Editing a nanobody against a DUF3764 protein

The target is a DUF3764 domain-containing protein from Chloroflexota, and the sequence used may be just one domain of it. The site spans a helical stretch and a neighbouring strand, with acidic, polar and hydrophobic side chains.

Target sequence: MSTIMVINNTVEDYDRWRAIFDSQKDARLEYGIVQKALYQNKAEPNKVIGIFEVEDMARVQAYMKHIEEAGIMDDAGLIDNQATPVNDVS

Starting nanobody: EVQLVESGGGLVQPGGSLRLSCAASGSTLSRKDLAWYRQAPGKGRELVAGITNRGDTNYADSVKGRFTISRDNAKNTLYLQMNSLRPEDTAVYYCAFSLMGGFITEENLYWGQGTLVTVSS

In silico complex, binder last:
């Protein structure tokens, strides 16, 4: 059973974050994390909203642990990360 | 490797104070939602206090007004100031961080090893 996650990130620099984010596409897929959408706030370019379909939360936790231990979040300049699992009510 | 090491626990009289510390290595705490949990003998773990990566705090009703959570980002350290301690505060206290903000459950937390606090006459 998959879950939709809404991610709100604030980053130090969008271009720096985006390069590292894009480099992680294959890694996210290996952990069952599929990007569905990515939005940049019009007024605040360093605020980003992502929509992800995730296979299960245990695999998300494993991915997040991996990128934390690899220093990838620090390299990407991540300031704030807020994750909200949501139901599809359409 | 990420390590969380709690310290500052011990034996204290009712009405006393303790300050718990949680030092991290291998992880930058300033971007994390952080929490203190406690586990009394024979009980499950319960949330004591949380602090978001934006600095918003929340407390269990049983500790409001007595405990203060704080963080020192320069030292990569989380604190819990515990005042007016009561026997029911006796527990092993764990620091924890969420790997993602805004979504805090026991299953989503990275845990320290714990430090024992005993409040007894």
């Amino acid at each position: 059973m998959s879950t939709i996650m809404v991610i709100n990130n604030t980053v130090e620099d969008y271009d720096r974050w985006r390069a590292i984010f894009d480099s992680q596409k294959d890694a996210r897929l290996e952990y069952g994390i599929v990007q569905k959408a990515l939005y940049q706030n019009k007024a605040e370019p360093n605020k980003v909203i992502g929509i992800f379909e995730v296979e299960d939360m245990a695999r998300v936790q494993a991915y997040m642990k991996h990128i934390e231990e690899a220093g990838i979040m620090d390299d990407a300049g991540l300031i704030d990360n807020q994750a909200t699992p949501v139901n599809d009510v359409s | 490797e990420v390590q969380l090491v709690e310290s500052g626990g011990g034996l204290v009289q009712p009405g006393g104070s303790l300050r718990l510390s949680c030092a991290a290595s291998g992880s930058t705490l300033s971007r994390k939602d952080l929490a203190w949990y406690r586990q009394a003998p024979g009980k499950g773990r319960e949330l004591v206090a949380g602090i978001t990566n934006r600095g918003d705090t929340n407390y269990a009703d049983s500790v409001k007004g007595r405990f203060t959570i704080s963080r020192d980002n320069a030292k990569n350290t989380l604190y819990l100031q515990m005042n007016s301690l009561r026997p029911e505060d006796t527990a092993v206290y764990y620091c924890a961080f969420s790997l993602m903000g805004g979504f805090i459950t026991e299953e989503n937390l990275y845990w320290g090893q714990g430090t024992l606090v005993t409040v007894s006459s």

Residues are numbered sequentially along each chain, not by an antibody scheme. All structures and outcomes here are computed, so real binding may differ. Every edit is to the binder and is made on the incumbent, the best design so far.

Trial 1. Arg31 in CDR1 forms a salt bridge with target Asp74 and rests against Leu78 and Ile79. How does Arg31→Thr affect binding?

Result: Predicted binding is essentially unaltered, and the incumbent stays. Threonine keeps only the Ile79 contact, suggesting that the exposed salt bridge contributes little overall.

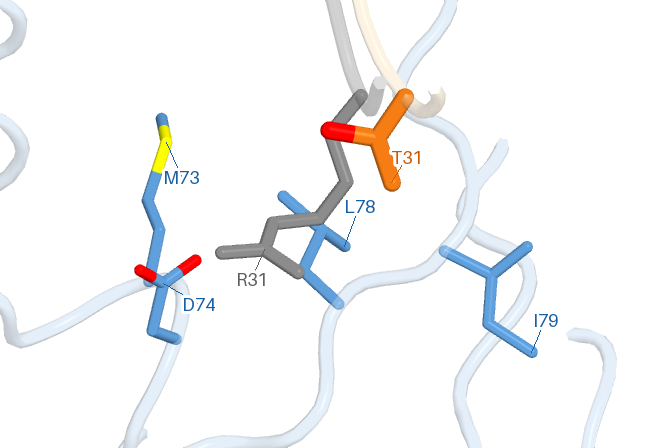
Arg31→Thr near target Asp74, Leu78 and Ile79, with the old side chain gray, the new one orange and target residues blue. Throughout, dashed lines are the polar contacts of just the one model drawn; the text counts only contacts that most of the models share.

Trial 2. Asn53 in CDR2 hydrogen-bonds to target Asp80 and Gln82, while Thr105 in CDR3 has no steady contact. Is binding better after Asn53→Val and Thr105→Asp?

Result: Better, the model predicts, and both edits carry forward. Val53 only grazes Asp80, and Asp105 makes no lasting contact. Elsewhere, binder Arg31 gains a salt bridge to target Glu12, and binder Val2 and Phe97 meet target Glu68, while a few CDR1 contacts lapse. A small resettling may help, but neither edit can be credited alone.

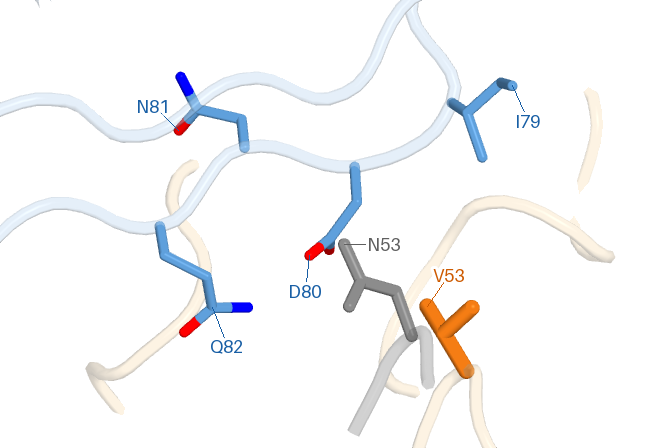
Asn53→Val beside target Asp80 and Gln82.

Trial 3. Met100 in CDR3 lies against target Val60, Met64 and Ala83. If the binder carried Met100→Arg, would binding get stronger?

Result: No, it is expected to weaken greatly, and the edit is dropped. The model cannot place the binder reliably. A charged group is probably costly to bury in this hydrophobic patch.

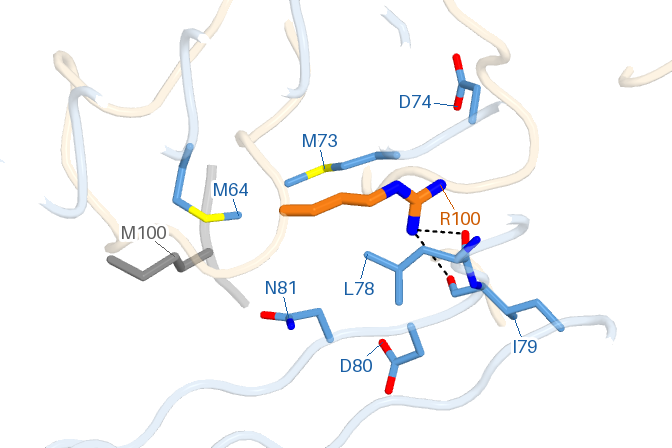
Met100→Arg with target Met64, Met73, Leu78 and Asn81.

Trial 4. Ser27 in CDR1 hydrogen-bonds to target Glu68. Which binds more tightly, the Ser27→Asn variant or the incumbent?

Result: Neither; they look equivalent in the prediction, so serine stays. Asparagine makes the same bond, suggesting that either small, neutral donor will serve.

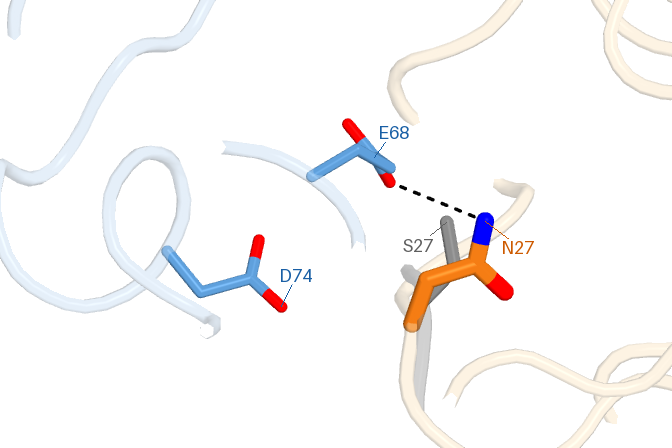
Ser27→Asn near target Glu68 and Asp74.

Trial 5. Thr28 in CDR1 hydrogen-bonds to target Asp74, and Gly101 in CDR3 bonds backbone to backbone with target Asn81 and Ala83. Should we worry about Thr28→Asn with Gly101→Thr?

Result: Yes, binding is predicted to worsen, and the pair is dropped. No dependable binding arrangement emerges. A branched side chain at 101 could disturb the backbone pairing, though the edit at 28 may share the blame.

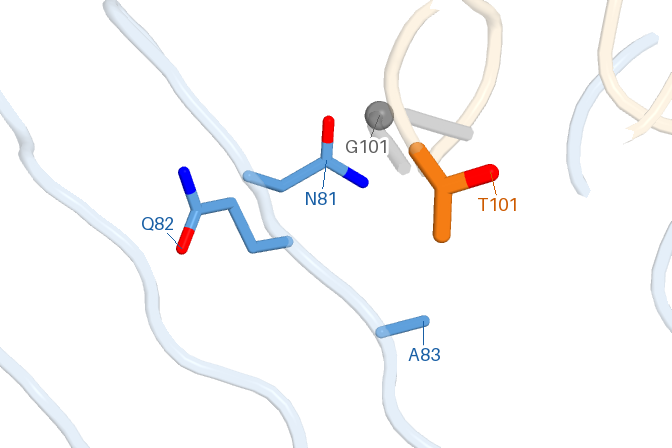
Gly101→Thr beside target Asn81, Gln82 and Ala83.

Trial 6. Leu109 in CDR3 has no steady contact with the target. What does Leu109→Asp do to the strength of the complex?

Result: It strengthens the modelled complex greatly and carries forward. Asp109 hydrogen-bonds to target Gln61, lies against Gln61 and Lys65, and makes a backbone hydrogen bond with Lys65. Binder Leu99 also gains a backbone bond to target Asn81, while binder Val2 and Phe97 lose their contacts. An idle hydrophobic residue has become a polar partner for the helix, and its negative charge probably suits the nearby lysine.

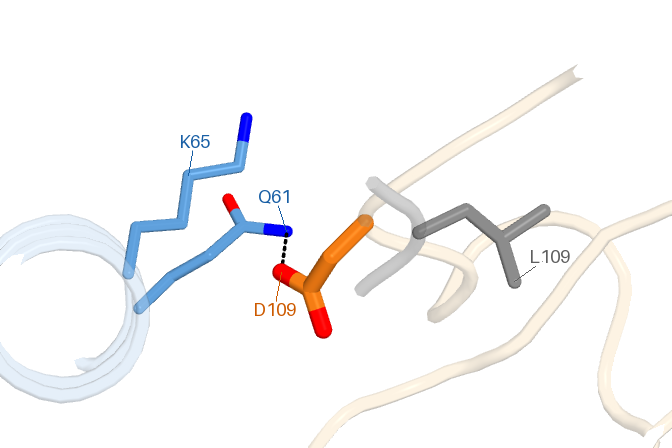
Leu109→Asp beside target Gln61 and Lys65.

Trial 7. Tyr110 in CDR3 rests against target Lys65 and hydrogen-bonds to Glu69. What effect does Tyr110→Leu have on binding?

Result: Predicted binding suffers badly, so tyrosine stays. Leucine makes no lasting contact, and binder Leu99 loses its bond to target Asn81. Tyrosine probably fits because it offers both a broad face for the lysine's chain and a hydroxyl that reaches the glutamate.

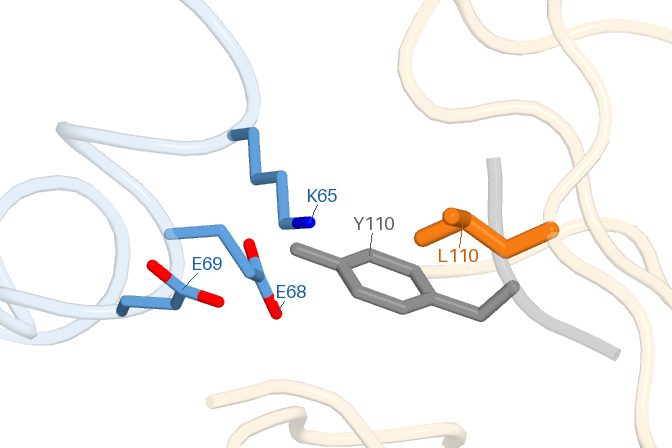
Tyr110→Leu near target Lys65, Glu68 and Glu69.

Trial 8. Arg54 in CDR2 sits close to another positive charge, target Lys47. Is binding better after Arg54→Tyr, or not?

Result: Not better; the prediction is about unchanged, and arginine stays. Tyrosine hydrogen-bonds to target Thr10 and leans on Asp80, while binder Asp109 loses some contact with target Gln61. Removing the like-charge pairing brings no net gain, so it may cost little.

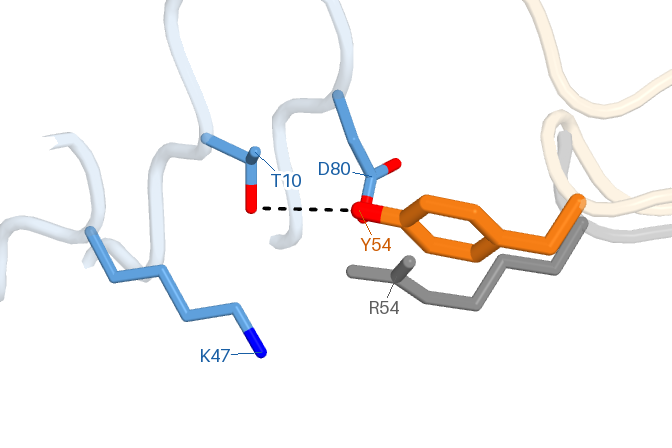
Arg54→Tyr among target Thr10, Lys47 and Asp80.

Trial 9. Ser27 bonds to target Glu68, and Leu99 in CDR3 nestles against target Met64, Lys65 and Glu68, with a backbone bond to Asn81. Would Ser27→Asp with Leu99→Phe make binding stronger?

Result: No, it is predicted to be much weaker, and both edits are dropped. The binder's placement becomes uncertain. Aspartate could repel Glu68 and the ring could crowd the helix, but this trial cannot separate the two.

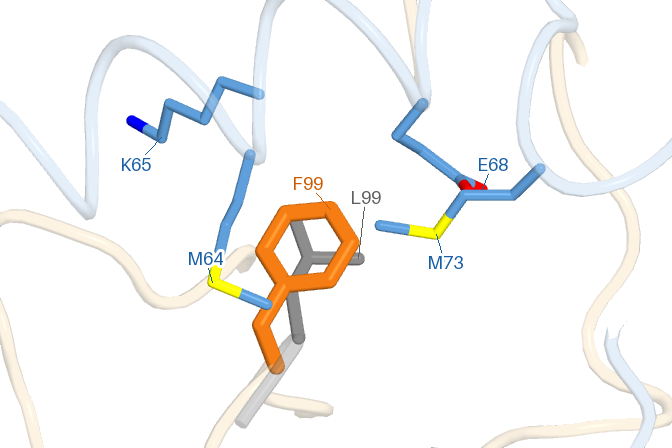
Leu99→Phe, with the variant laid onto the earlier design's pose, near target Met64, Lys65, Glu68 and Met73.

Trial 10. Lys32 in CDR1 forms a salt bridge with target Glu68. Which binds more tightly, the Lys32→Arg variant or the incumbent?

Result: The incumbent does in the model, and it stays. Arginine keeps the bridge and adds a hydrogen bond to target Asn81, so the contacts do not explain the loss. Its bulkier tip may fit less comfortably.

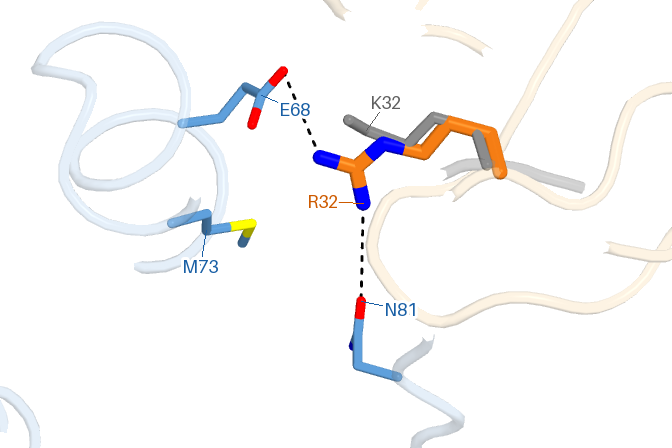
Lys32→Arg near target Glu68, Met73 and Asn81.

Trial 11. Val53 touches target Asp80. Met100 lies against target Met57, Met64 and Ala83, and pairs backbones with Ala83. Are Val53→Leu and Met100→Leu cause for concern?

Result: Yes, predicted binding falls sharply, and neither is kept. Leu53 scarcely reaches Asp80, and Leu100 retains only Met64. Binder Asp33 and Leu99 also lose their bonds to target Gln82 and Asn81. The grip on the strand appears to loosen, through either edit or both.

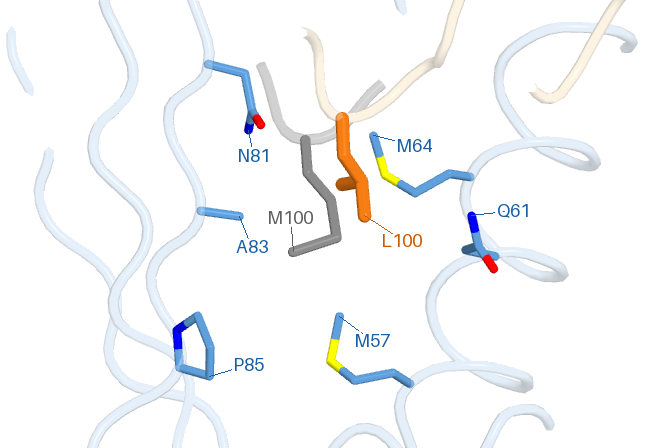
Met100→Leu among target Met57, Met64 and Ala83.

Trial 12. Arg31 now forms salt bridges with target Glu12 and Asp74, bonds to the Leu78 backbone and touches Ile79. What does Arg31→Thr do to this incumbent's complex?

Result: It strengthens the predicted complex and carries forward. Threonine again touches only Ile79, so the contacts do not account for the gain. A short side chain may be cheaper to immobilise. The same edit is neutral in trial 1, which shows that its value can depend on the rest of the binder.

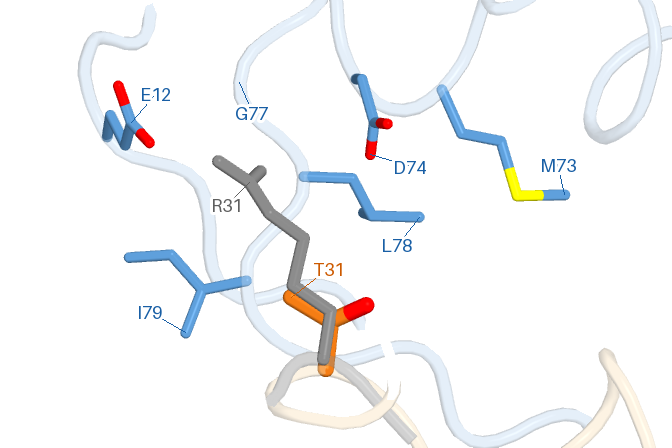
Arg31→Thr near target Glu12, Asp74, Leu78 and Ile79.

Trial 13. Asp33 in CDR1 hydrogen-bonds to target Gln82 and sits near the like-charged Asp80. How does Asp33→Tyr affect binding?

Result: Binding is expected to suffer severely, so aspartate stays. Tyrosine still bonds to Gln82 and lies against both residues, which leaves the drop unexplained by contacts. The position may favor a short side chain.

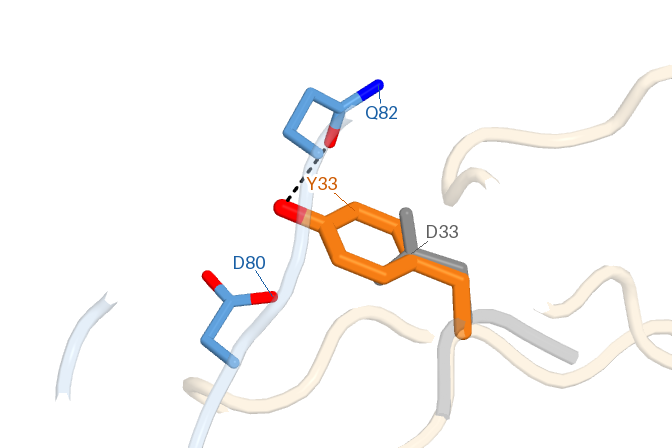
Asp33→Tyr beside target Asp80 and Gln82.

Trial 14. Ile104 in CDR3 has no lasting contact with the target. Is binding better after Ile104→Pro?

Result: Not better; it is computed to be about the same, and isoleucine stays. Proline also remains clear of the target, though binder Met100 gains contact with target Val60. The loop seems to tolerate a stiffer backbone here.

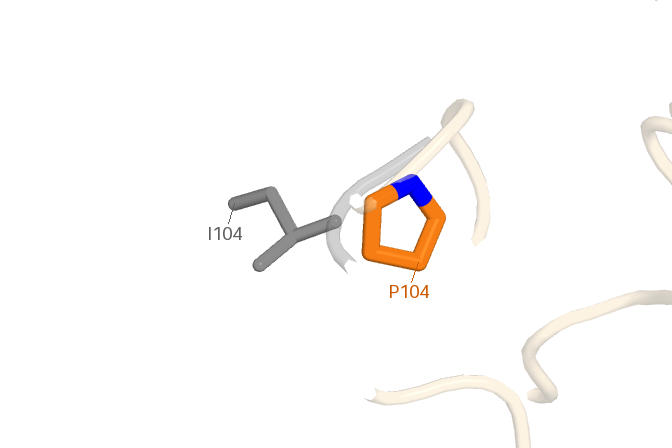
Ile104→Pro, with no target residue close enough to be drawn.

Trial 15. In CDR1, Thr28 just brushes target Glu68 and Asp74, and Thr31 rests against target Ile79. If the binder carried Thr28→Gly and Thr31→Phe, would binding get stronger?

Result: No, the model expects it to weaken greatly, and the pair is dropped. The binder has no trustworthy placement. Glycine may loosen the loop, or the rigid ring may not fit where threonine and flexible arginine do.

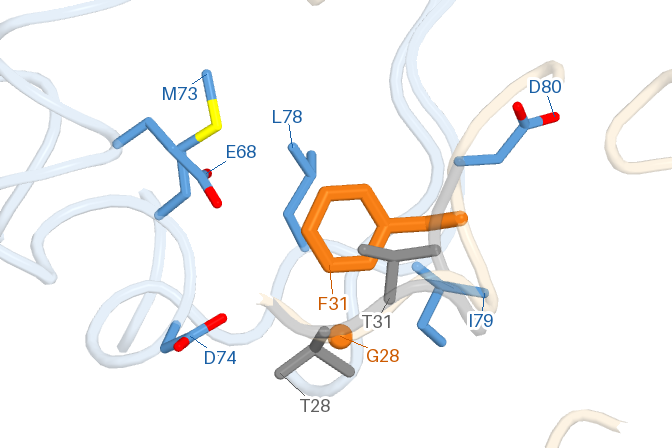
Thr28→Gly and Thr31→Phe near target Glu68, Asp74 and Ile79.

Trial 16. Leu99 still lies against target Met64, Lys65 and Glu68 and bonds through its backbone to Asn81. Which binds more tightly, the Leu99→Tyr variant or the incumbent?

Result: The incumbent, by a wide predicted margin, so it stays. The model finds no convincing arrangement for the variant. Since this edit stands alone, it supports the suspicion from trial 9 that an aromatic ring is too large here.

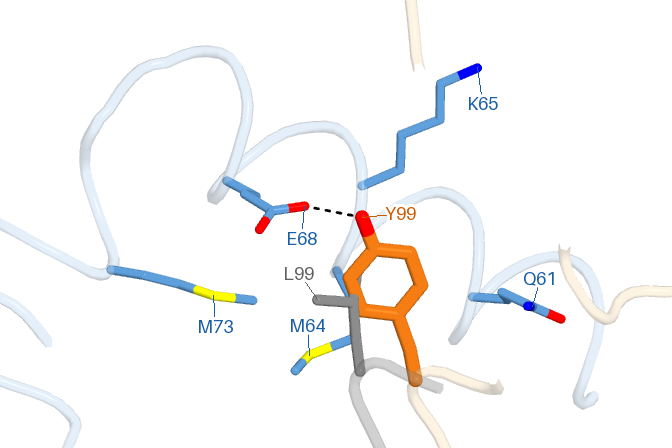
Leu99→Tyr among target Met64, Lys65 and Glu68.

Trial 17. Gly101 now only skims target Asn81 and Gln82. Should we worry about Gly101→Ala?

Result: Yes, binding is predicted to worsen greatly, and glycine stays. Alanine presses against Gln82, and binder Phe103 gains hydrophobic contacts, but binder Asp33, Leu99 and Met100 lose their hydrogen bonds to the target strand. Even a methyl group seems to displace the loop, consistent with the threonine-bearing variant in trial 5.

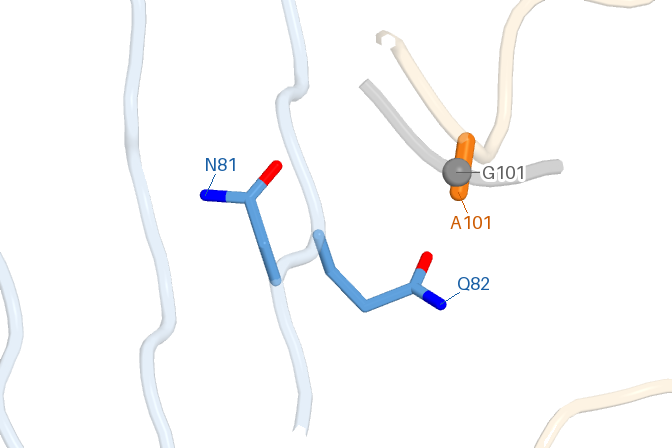
Gly101→Ala beside target Asn81 and Gln82.

Trial 18. Met100 touches target Met57 and Ala83 and pairs backbones with Ala83, while Tyr110 engages target Lys65 and Glu69. What do Met100→Leu and Tyr110→His do to the complex?

Result: They weaken it greatly in the prediction and are dropped. Leu100 keeps the backbone bond and meets Val60, Met64 and Ala83, but His110 turns to Glu68. Binder Ser27 and Lys32 lose their bonds to that glutamate, and binder Asp109 loses its bond to target Gln61. Disruption along the helix is a plausible cause, though neither edit is isolated.

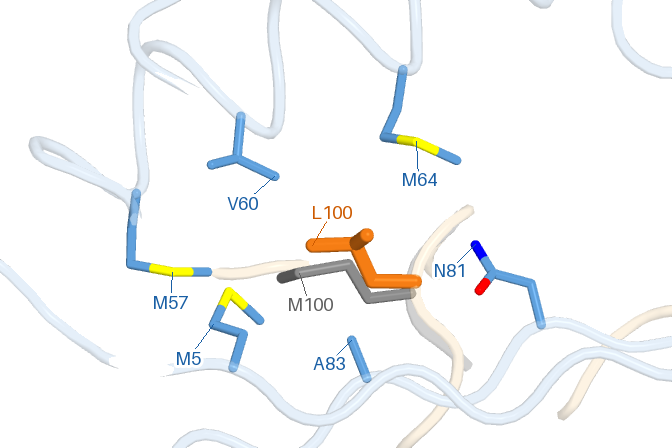
Met100→Leu among target Val60, Met64 and Ala83.

Trial 19. Asp33 bonds to target Gln82 near Asp80, and Arg54 sits near target Lys47. What effect do Asp33→Glu and Arg54→Gln have on binding?

Result: Predicted binding suffers badly, and the incumbent stays. Glu33 keeps the Gln82 bond, Gln54 bonds to Asp80, and both like-charge pairings disappear, so the contacts offer no explanation. Given trials 8 and 13, the longer side chain at 33 is the likelier cause, but this is unproven.

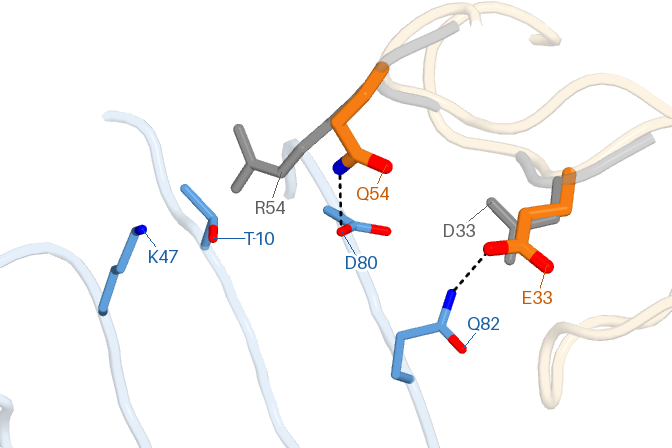
Asp33→Glu and Arg54→Gln near target Lys47, Asp80 and Gln82.

The best design is the incumbent from trial 12, carrying Arg31→Thr, Asn53→Val, Thr105→Asp and Leu109→Asp. It is predicted to bind far better than the start, with a confidently modelled interface.

Final nanobody: EVQLVESGGGLVQPGGSLRLSCAASGSTLSTKDLAWYRQAPGKGRELVAGITVRGDTNYADSVKGRFTISRDNAKNTLYLQMNSLRPEDTAVYYCAFSLMGGFIDEENDYWGQGTLVTVSS

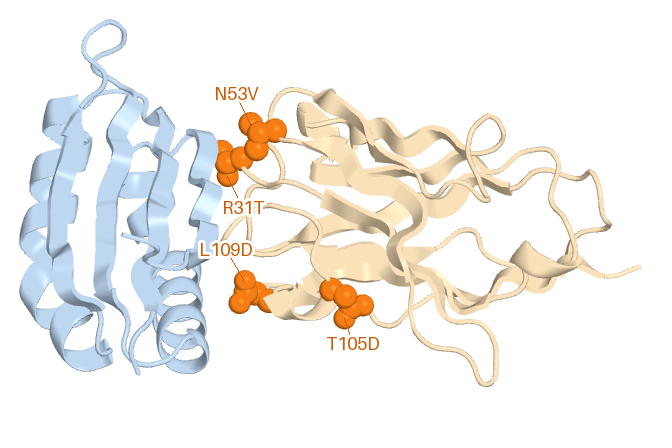
The whole final complex, with the target pale blue, the binder pale orange and the side chains that differ from the start as orange spheres.

What does this target want from a binder? The predictions favor a CDR3 that grips both helix and strand. That means leucine at 99 against target Met64, Lys65 and Glu68, hydrophobic methionine at 100 by target Met57 and Ala83, and glycine at 101, which appears to let its neighbours' backbones bond to the strand. Along the helix, they favor aspartate at 109 for target Gln61 and Lys65, and tyrosine at 110 for Lys65 and Glu69.

In CDR1, they favor a small neutral donor at 27 and lysine at 32 for target Glu68, threonine at 31 against target Ile79, and short aspartate at 33 for target Gln82. Valine at 53 and aspartate at 105 are supported only as a pair, while 54 and 104 each tolerate a substitution.

The predictions argue against aromatic rings at 33 and 99, arginine at 32 or 100, added bulk at 101 and replacing Tyr110. Extra contacts or tidier charges do not by themselves improve predicted binding, especially when the hydrogen bonds to the strand are lost.